Engineer: Holo-[acyl-carrier-protein] synthase from Gammaproteobacteria poses a mixed chemical problem. The site is a stretch of strands presenting hydrophobic side chains and polar backbone groups, bordered by a charged loop and a helix. A binder has to cover that surface while compensating for the water it strips from polar atoms.

The target sequence is: MIYGLGVDIIQIVRVARALERTPALATRILTPAEYQLFQQTRDPVRFLAKRFAAKEAVVKALGTGIGQGVGWQQMQIDKTPQGRPCVALTGHAQQLAEQFQIRAWHLSYSDEKDYVVATAIAES

The starting minibinder, 78 residues long, is: NNELRRRLRRYKPSLQLLIDAAERTDSERVFDMIERAFDDLLSTRRREATGSESDRRFIDAPEAARDLFREIRAKKQQ

The two are predicted to dock like this:
Amino acid sequence: MIYGLGVDIIQIVRVARALERTPALATRILTPAEYQLFQQTRDPVRFLAKRFAAKEAVVKALGTGIGQGVGWQQMQIDKTPQGRPCVALTGHAQQLAEQFQIRAWHLSYSDEKDYVVATAIAES
Amino acid sequence: NNELRRRLRRYKPSLQLLIDAAERTDSERVFDMIERAFDDLLSTRRREATGSESDRRFIDAPEAARDLFREIRAKKQQ
């Protein structure tokens, strides 16, 4: 059963501008583990844009958005051994997912030259 | 619609996830959620589009996915 779904789109140039204006943006959005990868990537702006869009899609699927006790640090975007993106929840976001009986997350993102599109589906 | 499905798989895996959800469900609630997601996605992209070739591909694929979703929904409501 699908509990919820969310989609988000972001212009990569908007992320570049936001990061220039506020360098701390990356540590605000990314978990420490994600930030280590961000520091190693050849394209940090696109890396951040992918995580931002993915996390926005996840919180839309959860039904809260960022807020109501749900924050950026409670979501970590990882890859499966097969290379597919996945999300790990902690804290209040995890508690809500358990309360809603969400048992699986399906996450996908793709990027164009100038945009990132992300989709998240919460299955209960 | 087979060619559209092949193009979506090749280019837009995130949009394909919405199509896969539509194929797996009979829930009107889920169909409404997918419809709203496409509405939001297309509304945002059209406001940001500049008319360039890159912008056209950015708009065309979500429109194709929404058209496919609507075909799936209509068929299941028969």

Analyst: Every structure and binding change here is a computational prediction, and none is an experimental observation. Each candidate is compared with the template, meaning the best design so far.

Engineer: What does L17→R do, in the binder's second helix?

Analyst: It is predicted to weaken binding greatly. L17 lies against the target's strand residues H106, T119 and I121, whereas the arginine candidate has no reliable bound arrangement. A long, charged side chain probably suits this patch poorly.

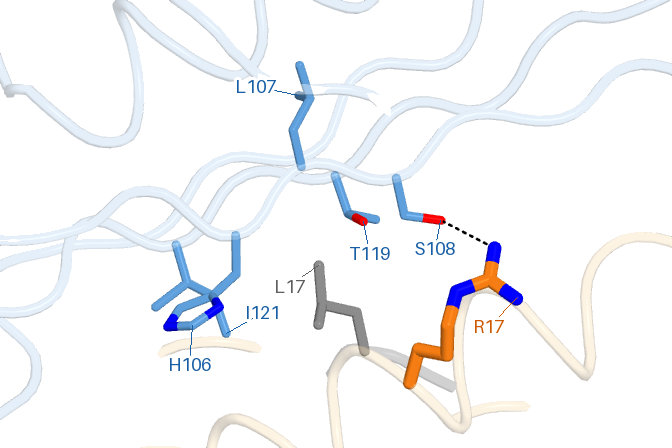
L17→R is shown near target H106, T119 and I121, with the old side chain gray, the new one orange and target residues blue. Only one of the repeated predictions is pictured each time, with dashes for its possible hydrogen bonds; the discussion ignores those that don't recur across predictions.

Engineer: And the aromatic substitution L17→Y?

Analyst: Predicted affinity is far lower, and the binder cannot be placed with confidence. Tyrosine is uncharged, so its broad, rigid ring or its hydroxyl may be what fits badly in leucine's space.

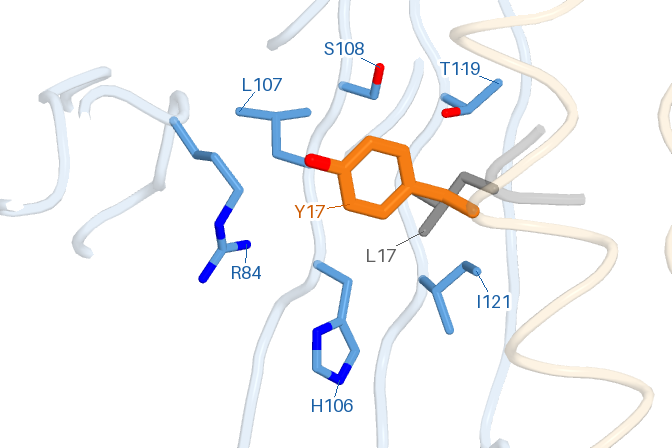
L17→Y is shown with target R84, H106, T119 and I121.

Engineer: How does L17→S fare?

Analyst: It brings a large predicted loss, again without a dependable complex. Serine is unlikely to crowd anything, but it presumably offers too little nonpolar surface to replace leucine's packing.

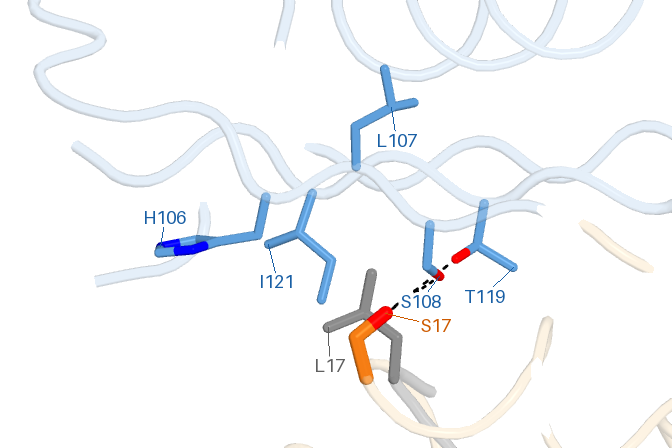
Target H106, S108, T119 and I121 surround L17→S.

Engineer: What about L17→K?

Analyst: Lysine is predicted to be very damaging, and its contacts are uncertain. Its hydrocarbon stem ends in a charge that would probably be costly to remove from water.

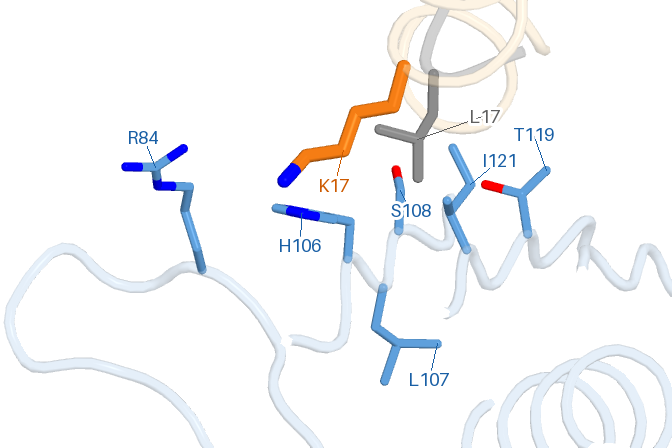
L17→K appears beside target R84, H106 and I121.

Engineer: And the opposite charge, L17→E?

Analyst: That is also predicted to weaken binding sharply, leaving no trustworthy placement. Together these substitutions suggest that the patch favors both leucine's hydrophobicity and its shape. The template keeps L17.

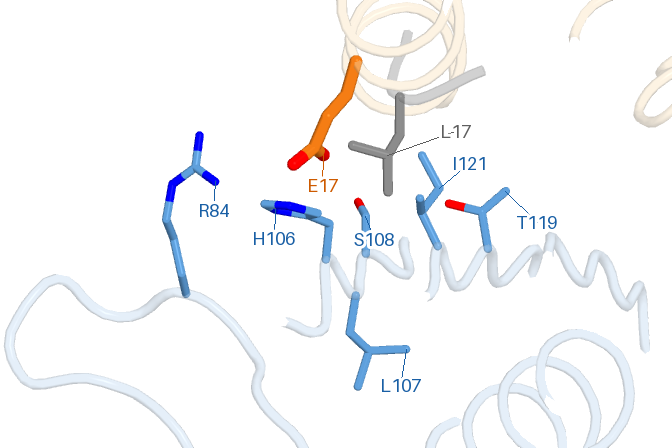
L17→E is drawn with target R84, H106 and T119.

Engineer: What happens with F58→V, in the fourth helix?

Analyst: It is predicted to be tolerated, with no real gain, so the template stands. F58 touches target I9 and Y115, while valine touches Y115 and E112. Binder R45 gains a hydrogen bond to Y115, but binder D55 approaches the like charge of target D114, and binder L18 loses target L5. These shifts may offset one another.

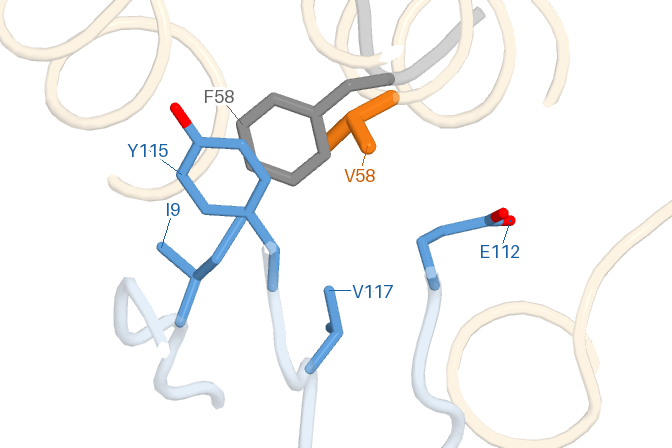
F58→V is shown among target I9, E112, Y115 and V117.

Engineer: How about L18→E, in the second helix?

Analyst: The predicted loss is large. L18 rests on target L5 and T119, and with glutamate no convincing complex emerges. Like its neighbor L17, it seems to cover a surface where a charge is hard to accommodate.

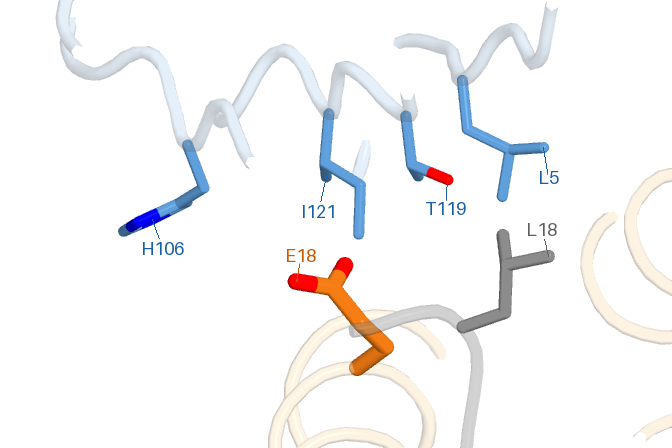
L18→E is laid onto the earlier design's pose, near target L5, H106, T119 and I121.

Engineer: What does D55→N do in the fourth helix?

Analyst: Predicted affinity is about the same, and D55 stays. Aspartate hydrogen-bonds to target Y115, whereas asparagine finds no lasting partner. Binder S14 gains a backbone hydrogen bond to target S110, and binder L18 loses target L5. The bond to Y115 appears dispensable in this setting.

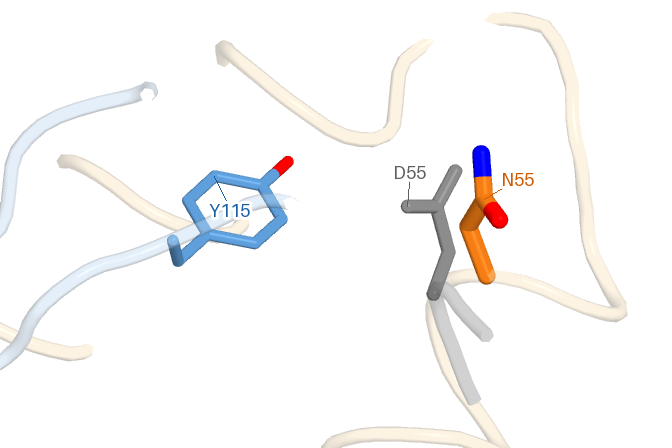
D55→N appears next to target Y115.

Engineer: And M33→F, in the third helix?

Analyst: It is predicted to be severely damaging. M33 fits against target G4 and L5, but the phenylalanine candidate has no well-defined placement. Both side chains are hydrophobic, so the likely difference is that flexible methionine can follow the strand's surface where a rigid ring cannot.

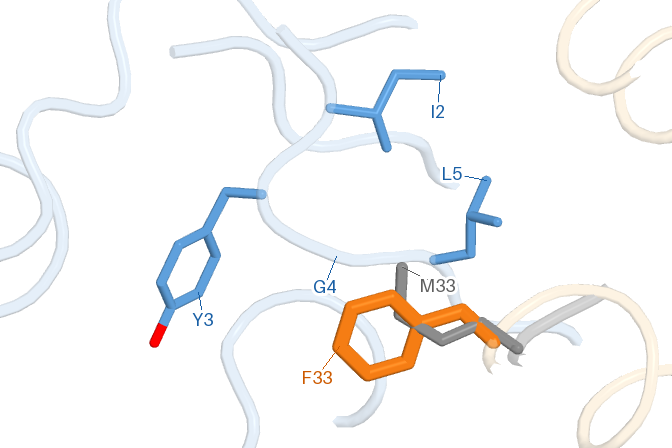
M33→F is shown along target I2, Y3, G4 and L5.

Engineer: What comes of R45→A, in the same helix?

Analyst: It is predicted to strengthen binding greatly, and this candidate becomes the template. Arginine lies against target I9, which alanine only grazes, and binder R57 gains a backbone hydrogen bond to target Y115. Plausibly, removing a bulky, charged group beside a hydrophobic residue is worth more than the contact it supplies.

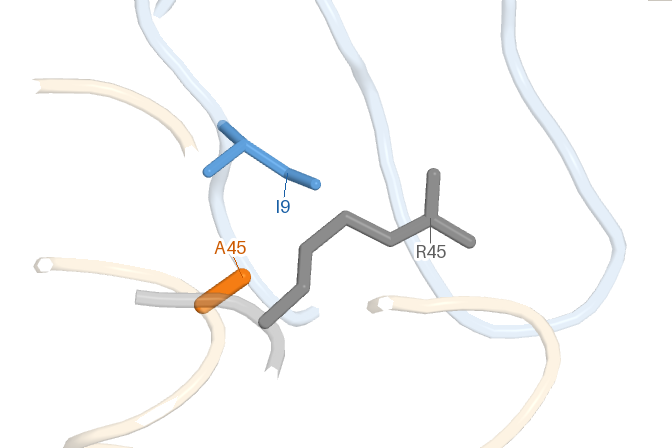
R45→A is drawn beside target I9.

Engineer: With A45 in place, what does E48→L do, further along that helix?

Analyst: Predicted affinity is essentially unchanged, so E48 remains. Glutamate forms a salt bridge with target R14, which leucine exchanges for packing against Y115. Binder R57 loses its backbone bond to Y115, while binder S14 and F58 lose target Y109 and Q11, respectively. The trade appears even.

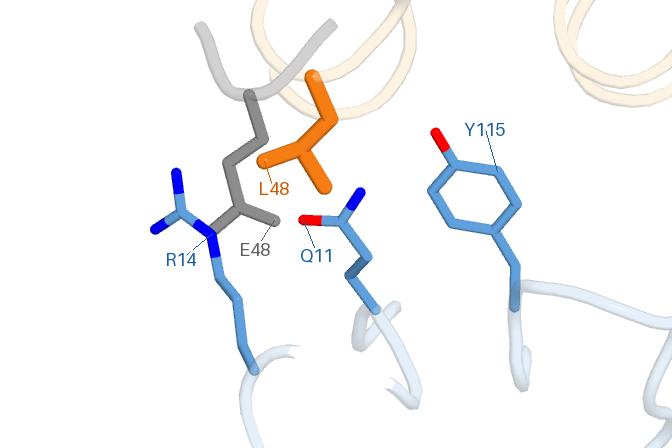
E48→L is shown with target Q11, R14 and Y115.

Engineer: How does F58→R compare?

Analyst: Arginine is predicted to be tolerated but is not carried forward. It touches target I9, Q11 and Y115, just as phenylalanine does in this template, and binder L41 picks up target V117. An aromatic ring seems unnecessary here.

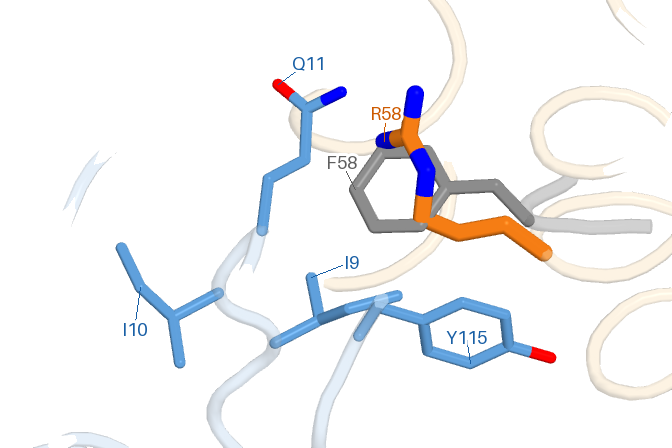
F58→R appears near target I9, Q11 and Y115.

Engineer: What about Y11→N, in the loop before the second helix?

Analyst: There is no appreciable predicted gain or loss, and Y11 stays. Either residue only skims target S110 and E112, which may explain the indifference, although binder S14 adds a hydrogen bond to the backbone of S110.

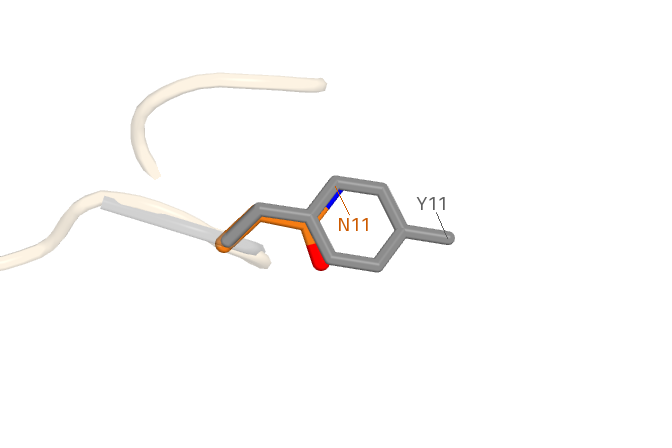
Y11→N is shown with no target residue close enough to be drawn.

Engineer: And F58→A?

Analyst: This substitution is predicted to be advantageous and joins A45 in the template. Alanine keeps target Y115 but gives up I9 and Q11. Elsewhere, binder A37 meets target V7, binder E48 meets Q11, and binder D55 hydrogen-bonds to Y115. The salt bridge from binder D40 to target K60 goes, as does R57's backbone bond. A very small side chain may let the neighboring helices settle differently, in a way valine and arginine do not.

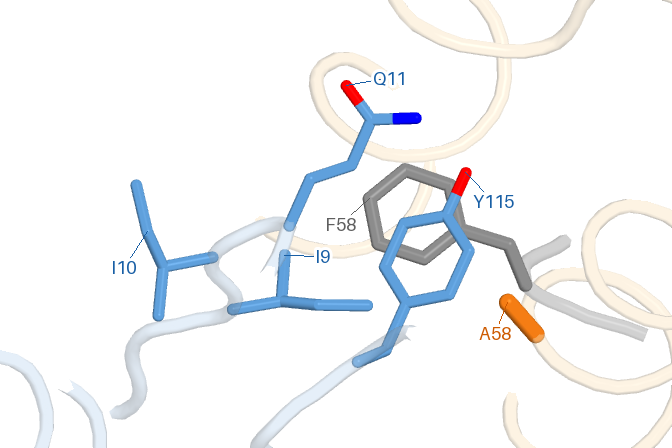
F58→A is drawn with target I9, Q11 and Y115.

Engineer: What does A21→D do in the second helix?

Analyst: Predicted affinity is much lower. Alanine lightly brushes target I2 and I121, while aspartate presses against I2. Binder L17 loses target L107, binder E48 loses Q11, and binder R24 loses its salt bridge with target E123. A carboxylate beside these isoleucines is probably unfavorable enough to disturb the wider fit.

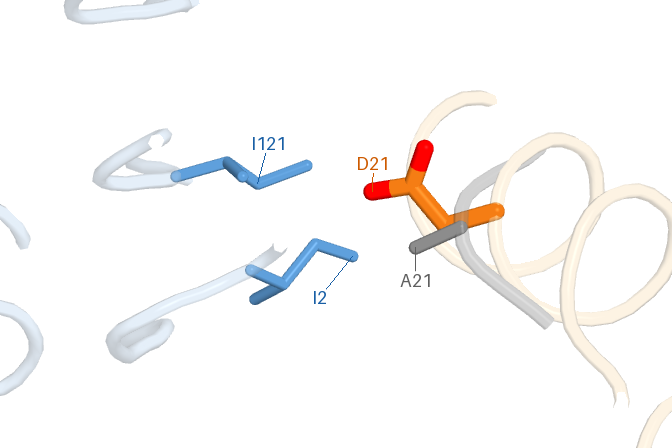
A21→D is shown beside target I2 and I121.

Engineer: And A21→T?

Analyst: Threonine is predicted to be tolerated, without displacing A21 from the template. It also meets target I2, and binder E48 again loses Q11, while binder Y11 gains target E112. Since a residue of similar size fits, aspartate's charge is the likelier source of its penalty.

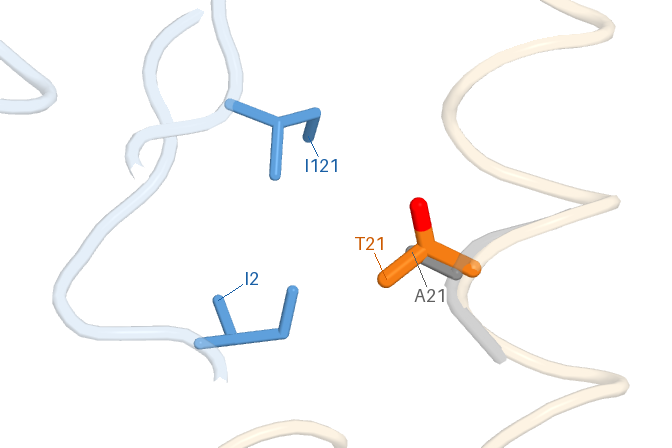
Target I2 and I121 are drawn with A21→T.

Engineer: What happens with A58→T?

Analyst: It is predicted to weaken binding, so A58 stays. Threonine adds target I9 to the Y115 contact, and binder D40 regains target K60, but binder A37 leaves V7. That reverses part of the rearrangement seen with alanine, suggesting that extra contact here can cost a better fit elsewhere.

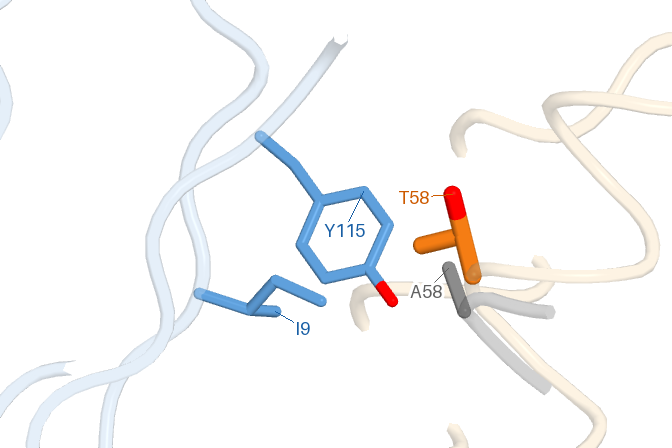
A58→T appears with target I9 and Y115.

Engineer: How does E48→L fare on the template carrying both A45 and A58?

Analyst: Here it gives a predicted gain and is carried forward. Leucine gives up the salt bridge but keeps glutamate's packing against target Q11 and R14, and adds Y115. Binder R10 gains a salt bridge with target E112, and binder Y11 gains packing and a backbone hydrogen bond with S110, while binder S14 loses S108. The two templates given this substitution differ only at position 58, so leucine's benefit appears to depend on the room alanine leaves there.

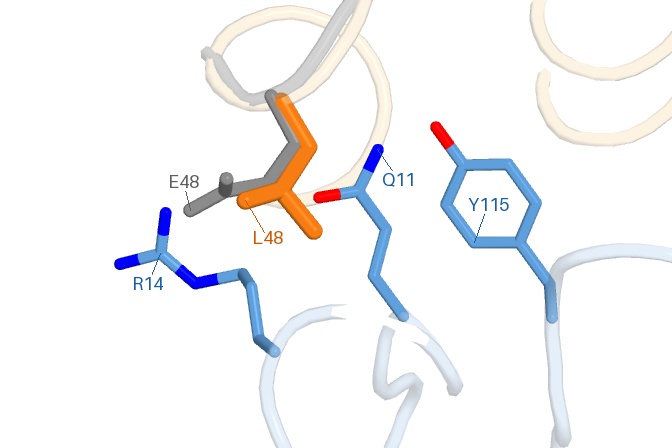
E48→L is drawn among target Q11, R14 and Y115.

Engineer: What about P62→I, in the fourth helix?

Analyst: Predicted affinity is higher, making this candidate the template. Proline has no persistent target contact, isoleucine just reaches target I9, and binder L41 gains target D8 while binder Y11 loses D111. These small changes hardly explain the result. Replacing proline may help the helix by restoring a backbone hydrogen-bond donor.

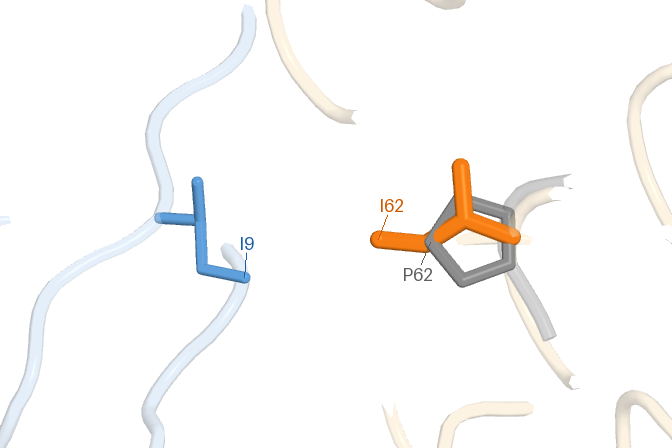
P62→I is shown near target I9.

Engineer: Which design ranks best overall?

Analyst: The one combining R45→A, E48→L, F58→A and P62→I. Its predicted affinity is far higher than the starting design's, and its interface is modelled with confidence.

Its sequence is: NNELRRRLRRYKPSLQLLIDAAERTDSERVFDMIERAFDDLLSTARRLATGSESDRRAIDAIEAARDLFREIRAKKQQ

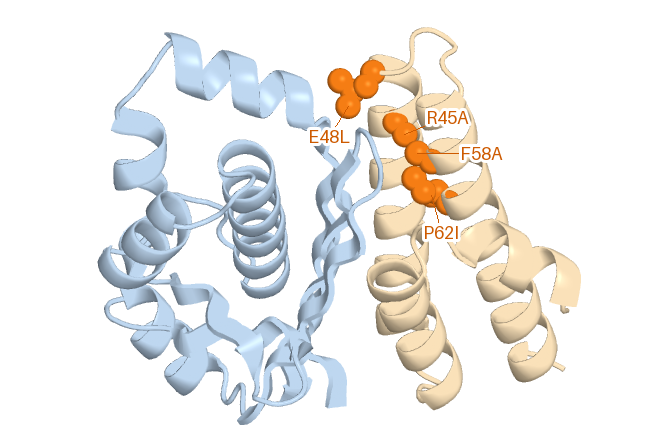
The whole final complex shows the target in pale blue and the binder in pale orange, with side chains that differ from the start as orange spheres.

Engineer: So what does this target want from a binder?

Analyst: The predictions favor closely fitting nonpolar side chains over the strands: binder L17 on target H106, T119 and I121, binder L18 on L5, V7 and T119, and binder M33 on G4 and L5. Binder A37, L41 and T44 extend the cover across target V7 and I9. Binder S14 and R29 supply hydrogen bonds, including to the target's backbone, though no substitution probes their importance.

Toward target I9, Q11 and Y115, the predictions favor alanine at binder positions 45 and 58, leucine at 48 once 58 is alanine, and isoleucine over proline at 62. Position 21 accepts a small, uncharged residue, and positions 11 and 55 tolerate asparagine in the templates examined. The predictions disfavor charged, small polar or tyrosine replacements at 17, acidic residues at 18 and 21, phenylalanine at 33 and arginine at 45.